# Fitting a helical minibinder to a sulfur carrier protein

The surface covered by this binder ran across a largely hydrophobic face of strands, with a short helix to one side, a polar loop to the other, and the C-terminal tail alongside. It belonged to the molybdopterin synthase sulfur carrier subunit from Actinomycetota. All structures and binding effects described here were computed, not observed in experiments.

Target sequence: MPSVTVRIPAVLAQVGDGRTAIPVEAGTVGGALEALFAVLPQLRVHVFDESGGIRPHVALFHEGRTVRGVAGLAGPVAHGDVVTVLQAVSGG

Starting minibinder: SVFEMYEKIKNPEGLYKYIKDEELVKEIERFIIALEKEEGVPGSLVKMLFNYLKAIQKAYRAGNEFNMNALMEDFIMLLEPVFKRIRRELNQ

Co-folded model of the target and the binder:
């Protein structure tokens, strides 16, 4: 299994264990997120809705590319890849 | 260039020097505009960057140091995939 780093925003890190960079092993982008949730299950509700879809305010990136929909989550990852989870914020 | 500004603000200490000075924040705004106009960064990412900047300014003005620092870290984190995208296109 490829070793990848999942980067999460500071506010989610506080819900978890304080880390903003979590190493996991996974073969796909979605697999990396599931591996994260296996370690820090309290994070799942902040990334996925009840149907398993990515919440509308959540932005996912894999190696600089936006991850969209089921096809994006099925995308393969390589050793040393970074998957980034961020949340849209209100500017005001 | 956008790379010059990125080097100045890619860590929290550097970004804070800009955040604390209302005139220097305008330089960050011009930088974000340049990401779209000069580097072709998608408008959705540019909007996220602006929203983060405004949220940081709001937290700074309110004296909410914890929230300001968290938002600053997330702003910097969002720049990572943005610049990975820019560098990939330069290598084409």
């Amino acid at each position: 299994m490829p070793s990848v780093t999942v980067r999460i925003p500071a506010v989610l890190a506080q819900v978890g264990d304080g880390r903003t960079a979590i190493p996991v092993e996974a073969g796909t982008v979605g697999g990396a997120l599931e591996a994260l949730f296996a370690v820090l299950p309290q994070l799942r509700v902040h990334v996925f809705d009840e149907s398993g879809g990515i919440r509308p305010h959540v932005a996912l990136f894999h190696e600089g590319r936006t991850v969209r929909g089921v096809a994006g989550l099925a995308g393969p990852v390589a050793h040393g890849d970074v998957v980034t989870v961020l949340q849209a914020v209100s500017g005001g | 260039s956008v790379f010059e500004m990125y080097e100045k603000i890619k860590n929290p200490e550097g970004l804070y020097k800009y955040i604390k000075d209302e005139e220097l924040v305008k330089e960050i705004e011009r930088f974000i505009i340049a990401l779209e106009k000069e580097e072709g960064v998608p408008g959705s990412l540019v909007k996220m960057l602006f929203n983060y900047l405004k949220a940081i300014q709001k937290a700074y003005r309110a004296g909410n140091e914890f929230n300001m620092n968290a938002l600053m870290e997330d702003f910097i984190m969002l720049l990572e995939p943005v610049f990975k995208r820019i560098r990939r296109e330069l290598n084409q």

The 92-residue binder met the target with its fourth and fifth helices. Each variant was compared with the parent, meaning the best design up to that point. Replacements always refer to the binder.

## The strand face and the tail

The first variant, D to S at position 74, was expected to hurt. From the fifth helix, D74 had packed against target P9 and L86 and hydrogen-bonded to the backbone of A10. Serine only grazed target L86 and Q87, probably being too short to do the same job. The binder shifted, and although its E73 took over the hydrogen bond, other contacts rearranged.

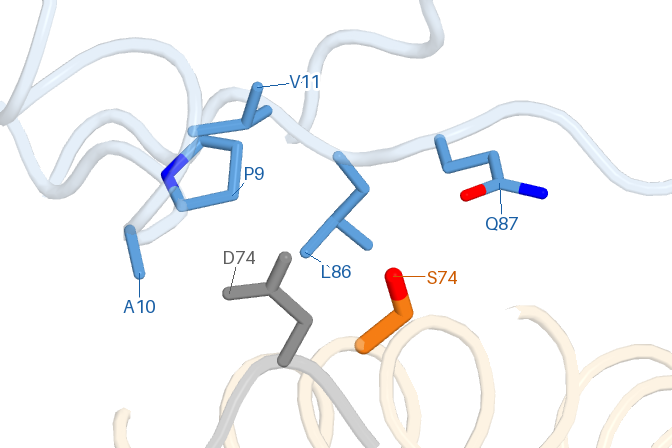
D to S at position 74 near target P9, A10 and L86, with the old side chain gray, the new one orange and target residues blue. Each close-up shows one of several predicted models, with close polar atoms joined by dashes; the text goes by what most predictions agree on, which may be fewer bonds.

Replacing L with H at position 45, in the fourth helix, brought a large predicted loss. Both side chains packed on target F61, so the contacts did little to explain it. A polar ring may have suited this hydrophobic spot less well than leucine.

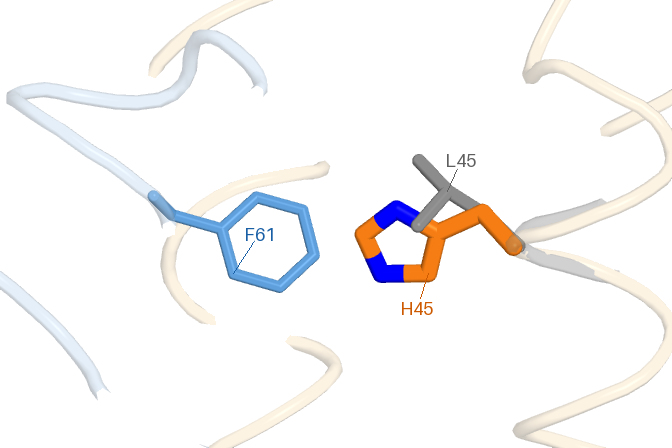
L to H at position 45, beside target F61.

For N to S at position 51, the predicted effect was strongly negative. Further along the fourth helix, N51 had rested against V89 and G91 in the target's tail and hydrogen-bonded to the V89 backbone. Serine barely reached V89, suggesting that the bond needed the length of asparagine's amide.

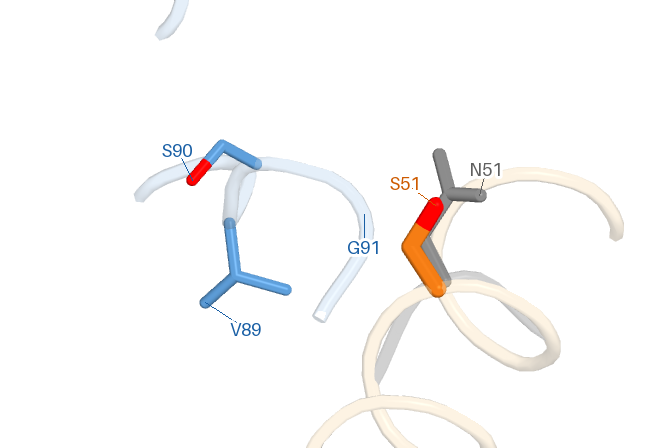
N to S at position 51, with target V89, S90 and G91.

A variant combining L to Y at position 45, D to I at position 74 and E to Y at position 80 was expected to hurt badly. No reliable binding arrangement emerged. The original residues had supplied packing on target F61, the bond to the A10 backbone and a salt bridge to R7, respectively, but the damage could not be assigned to any one replacement.

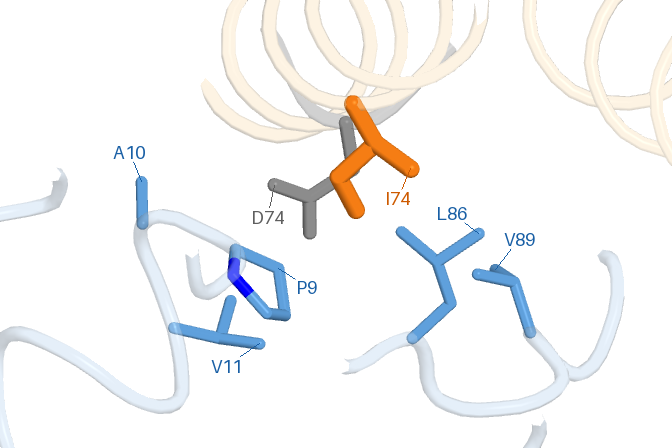
D to I at position 74, with target P9, A10 and L86.

Y to D at position 52, K to R at position 58 and E to T at position 80 together gave a large predicted loss, and the binder's placement was again uncertain. Binder Y52 had packed on target V89 and hydrogen-bonded to the Q87 backbone, while K58 had no stable contact. Losing the ring or the E80 salt bridge could each have mattered.

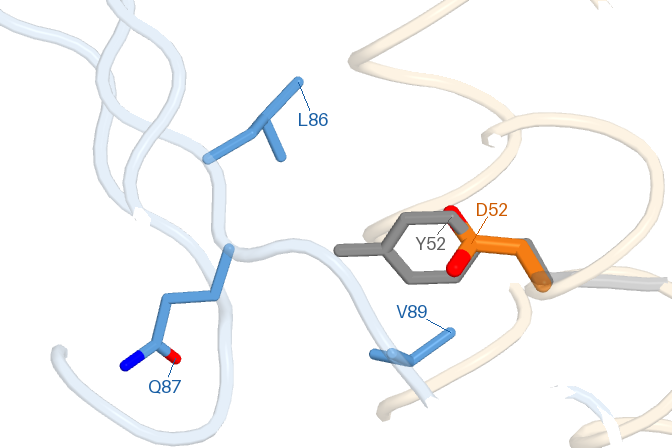
Y to D at position 52, overlaid on the parent's pose near target L86, Q87 and V89.

The predicted effect of L to R at position 45, A to N at position 70 and D to S at position 74 was negative. Arginine gave up the packing on target F61 and sat near the like charge of target R65. Serine touched target L86 but lost P9 and the A10 bond, and asparagine only brushed V11 and Q87 as the binder shifted. Serine had already fared poorly alone, so the others' shares were unclear.

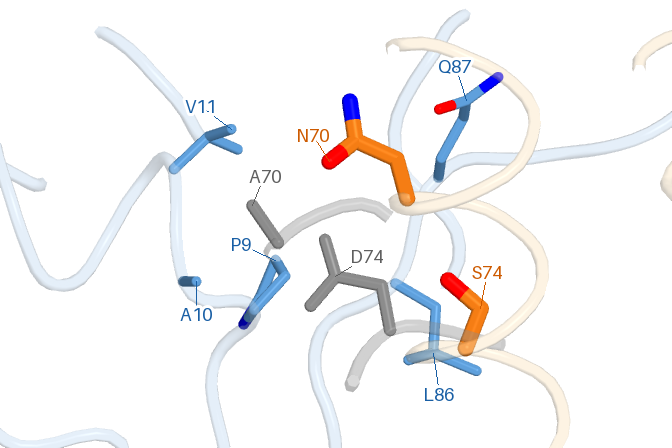
D to S at position 74 and A to N at position 70, with target P9, A10, V11, L86 and Q87.

On its own, N to M at position 51 was expected to hurt severely, and it left the binding arrangement unresolved. Methionine offered length but no amide to bond with the backbone of target V89. Taken with the serine result, this suggested that the position needed both reach and hydrogen bonding.

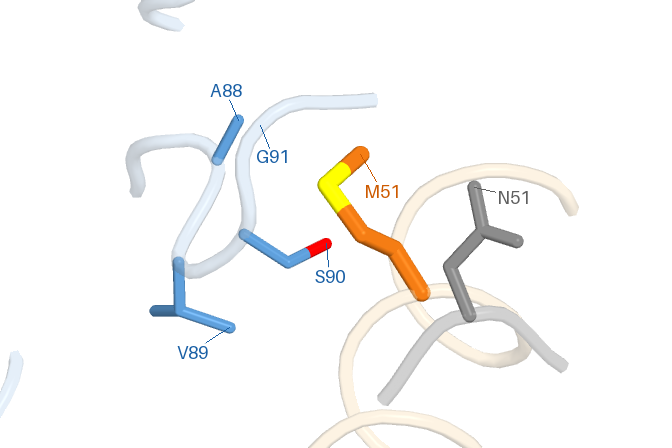
N to M at position 51, beside target A88, V89, S90 and G91.

## The polar loop and its neighbors

R to N at position 85, late in the fifth helix, produced a large predicted gain and became the parent. Arginine had hardly touched target G64, whereas asparagine packed against it. Binder P81 also reached G64, and binder M48 reached target L86. A compact, neutral side chain probably fitted this loop better, and it removed a positive charge from the vicinity of target R65.

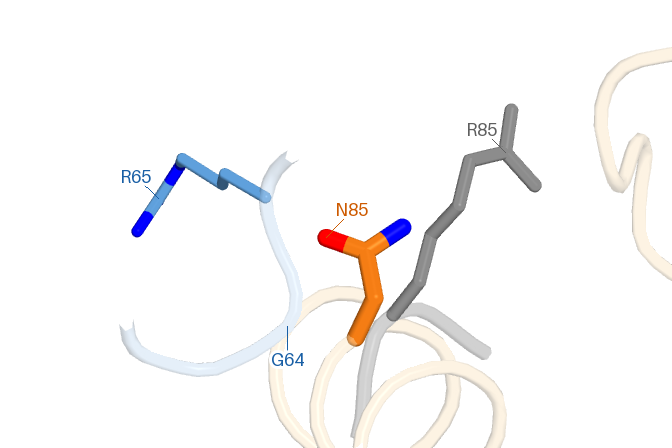
R to N at position 85, with target G64 and R65.

G to P at position 43, A to N at position 70 and P to V at position 81 were together expected to help, and all were carried into the new parent. Position 43 made no lasting target contact either way. Asparagine packed on target A10, which alanine had only grazed, and hydrogen-bonded to Q14. Valine kept proline's contacts with target F61 and G64 and added T84, and may also have made the helix more regular. Binder N85 gained a bond to the G64 backbone, while M48, M77 and L78 lost some packing. No replacement could take sole credit.

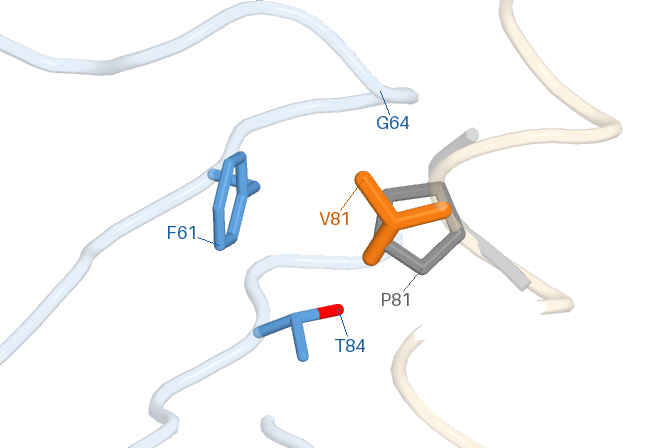
P to V at position 81, with target F61, G64 and T84.

The predicted effect was about neutral for Y to H at position 52, D to E at position 74 and V to L at position 81, so the parent stayed. Histidine still packed on target V89, glutamate on P9 and L86, and leucine on valine's former partners. The backbone bonds from positions 52 and 74 disappeared, as did the binder's contacts with target Q14, though binder E73 now bonded to the A10 backbone. Similar side chains seemed able to preserve enough of the fit.

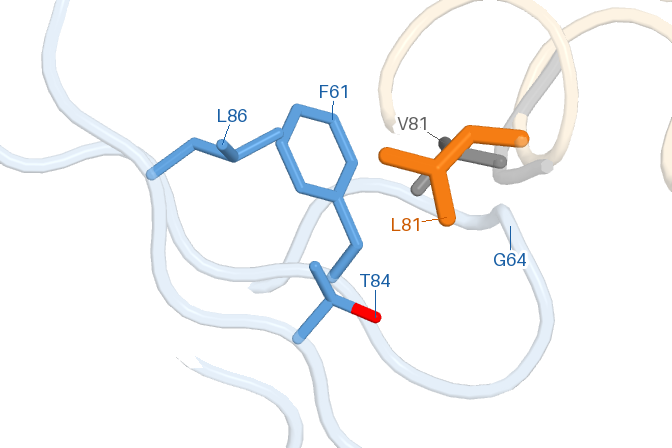
V to L at position 81, with target F61, G64, T84 and L86.

## The rim and the central packing

A large predicted loss followed Y to V at position 52. Valine still touched target V89 but made no bond to the Q87 backbone. Binder N51 also lost its packing on V89, and D74 its packing on target L86. Since the histidine variant had managed without the Q87 bond, the missing ring was the likelier cause.

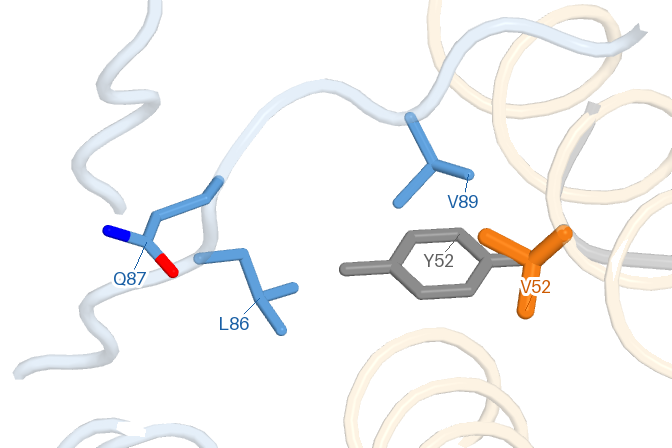
Y to V at position 52, with target L86, Q87 and V89.

F to H at position 66, early in the fifth helix, was expected to make little difference and was not kept. Packing on target Q14 gave way to a hydrogen bond with it, apparently an even trade at this polar edge.

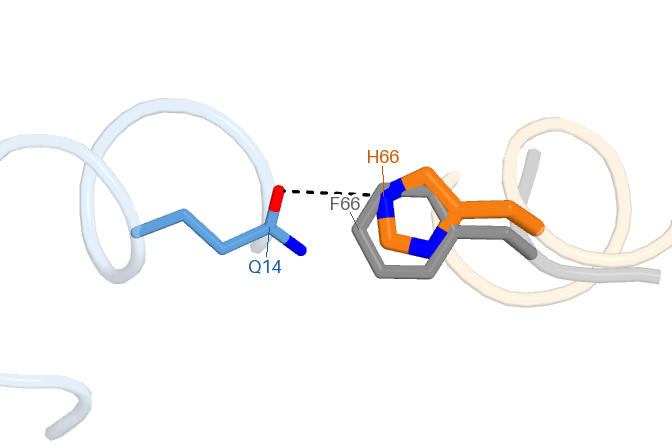
F to H at position 66, beside target Q14.

With L to F at position 78, the predicted effect was negative. Leucine had packed on target L86, and the ring reached both L86 and F61, while binder M48 picked up target A88. These added contacts did not explain the loss, though the larger side chain may have crowded the center.

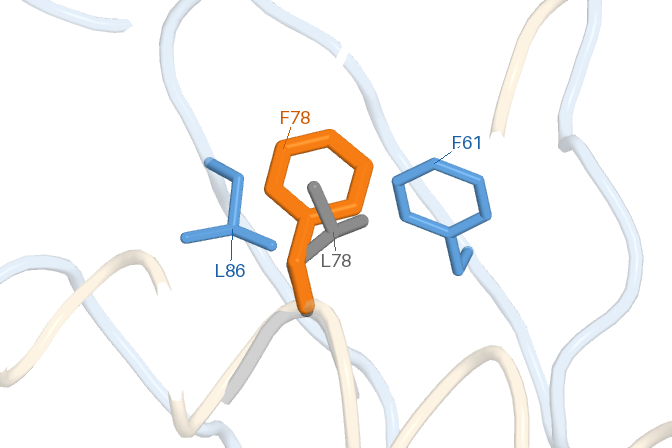
L to F at position 78, with target F61 and L86.

S to D at position 1, N to A at position 70 and E to A at position 89 gave no clear predicted gain or loss, leaving the parent in place. Positions 1 and 89 made no steady target contact before or after. Alanine at 70 gave up the bond to target Q14 and only skimmed A10, which suggested that the asparagine was dispensable.

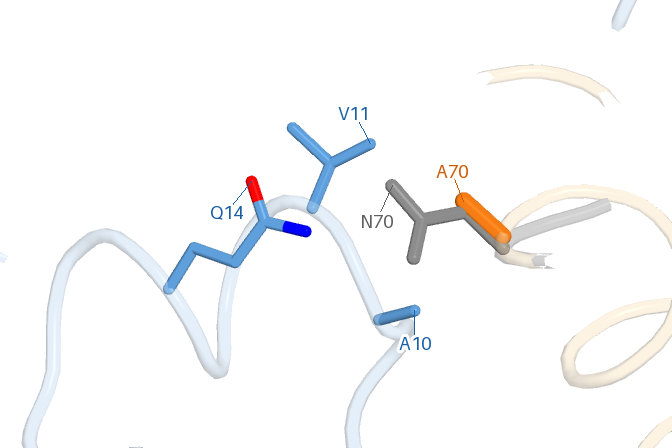
N to A at position 70, with target A10, V11 and Q14.

Combining M to I at position 48, E to M at position 73 and M to F at position 77 was expected to hurt greatly, and no dependable pose was found. In the parent, M48 lay on target A59, E73 on A10, and M77 across R7, I8, P9 and L86. Stiffer side chains may have fitted worse than the flexible methionines, but none was tested alone.

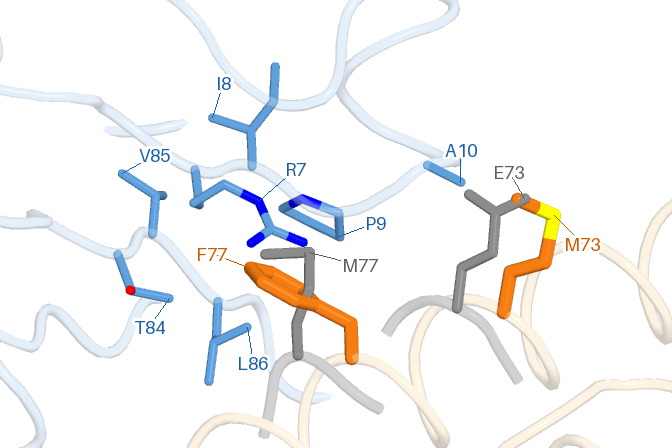
M to F at position 77 and E to M at position 73, with target R7, I8, P9, A10 and L86.

Y to A at position 52, A to Q at position 55 and N to Y at position 85 led to a large predicted loss. Alanine at 52 had no steady target contact, and although glutamine now packed on target V89, binder N51 and K54 let go of G91. Tyrosine at 85 touched target G64 without asparagine's backbone bond. Either end of the interface could have been responsible.

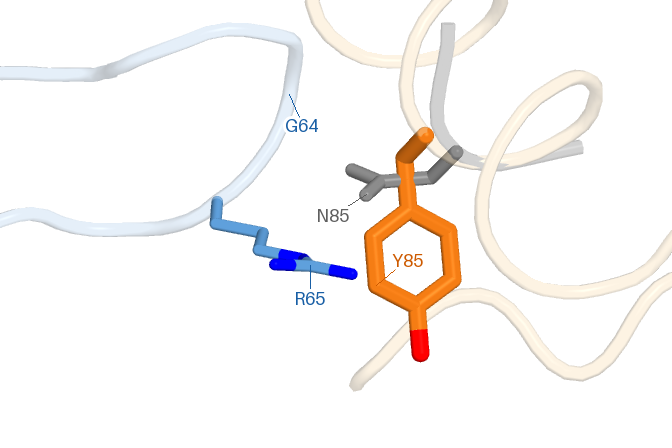
N to Y at position 85, with target G64 and R65.

## The whole interface

The best design carried G to P at position 43, A to N at position 70, P to V at position 81 and R to N at position 85. Its interface was confidently modelled, with a large predicted gain over the start.

Final minibinder: SVFEMYEKIKNPEGLYKYIKDEELVKEIERFIIALEKEEGVPPSLVKMLFNYLKAIQKAYRAGNEFNMNNLMEDFIMLLEVVFKNIRRELNQ

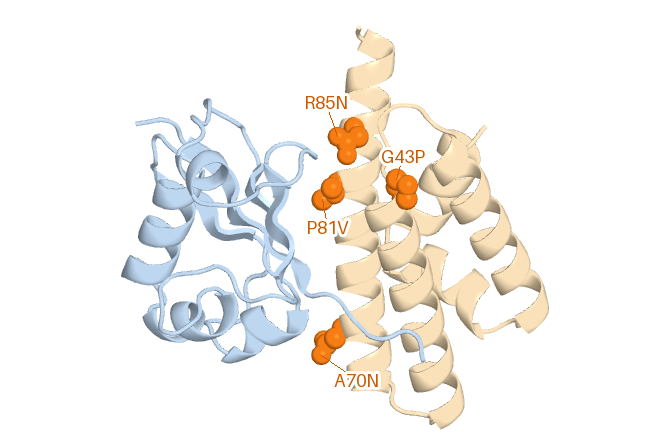
The final complex, with the target pale blue, the binder pale orange and side chains that differ from the start as orange spheres.

Over the target's strand face, the predictions favored nonpolar binder side chains of moderate size: L45, L78 and V or L at 81, alongside M48 and M77. Along the tail they favored the amide of N51 and a ring at 52. Near target P9 they favored an acidic residue at 74, and against target G64 the small, neutral N85. The salt bridges from binder E80 to target R7 and binder K84 to target E63 remained, though neither was tested in isolation, and positions 66 and 70 appeared more forgiving. The predictions argued against polar or charged residues at 45, shortened side chains at 51, 52 or 74, methionine at 51, extra bulk at 78 and arginine at 85.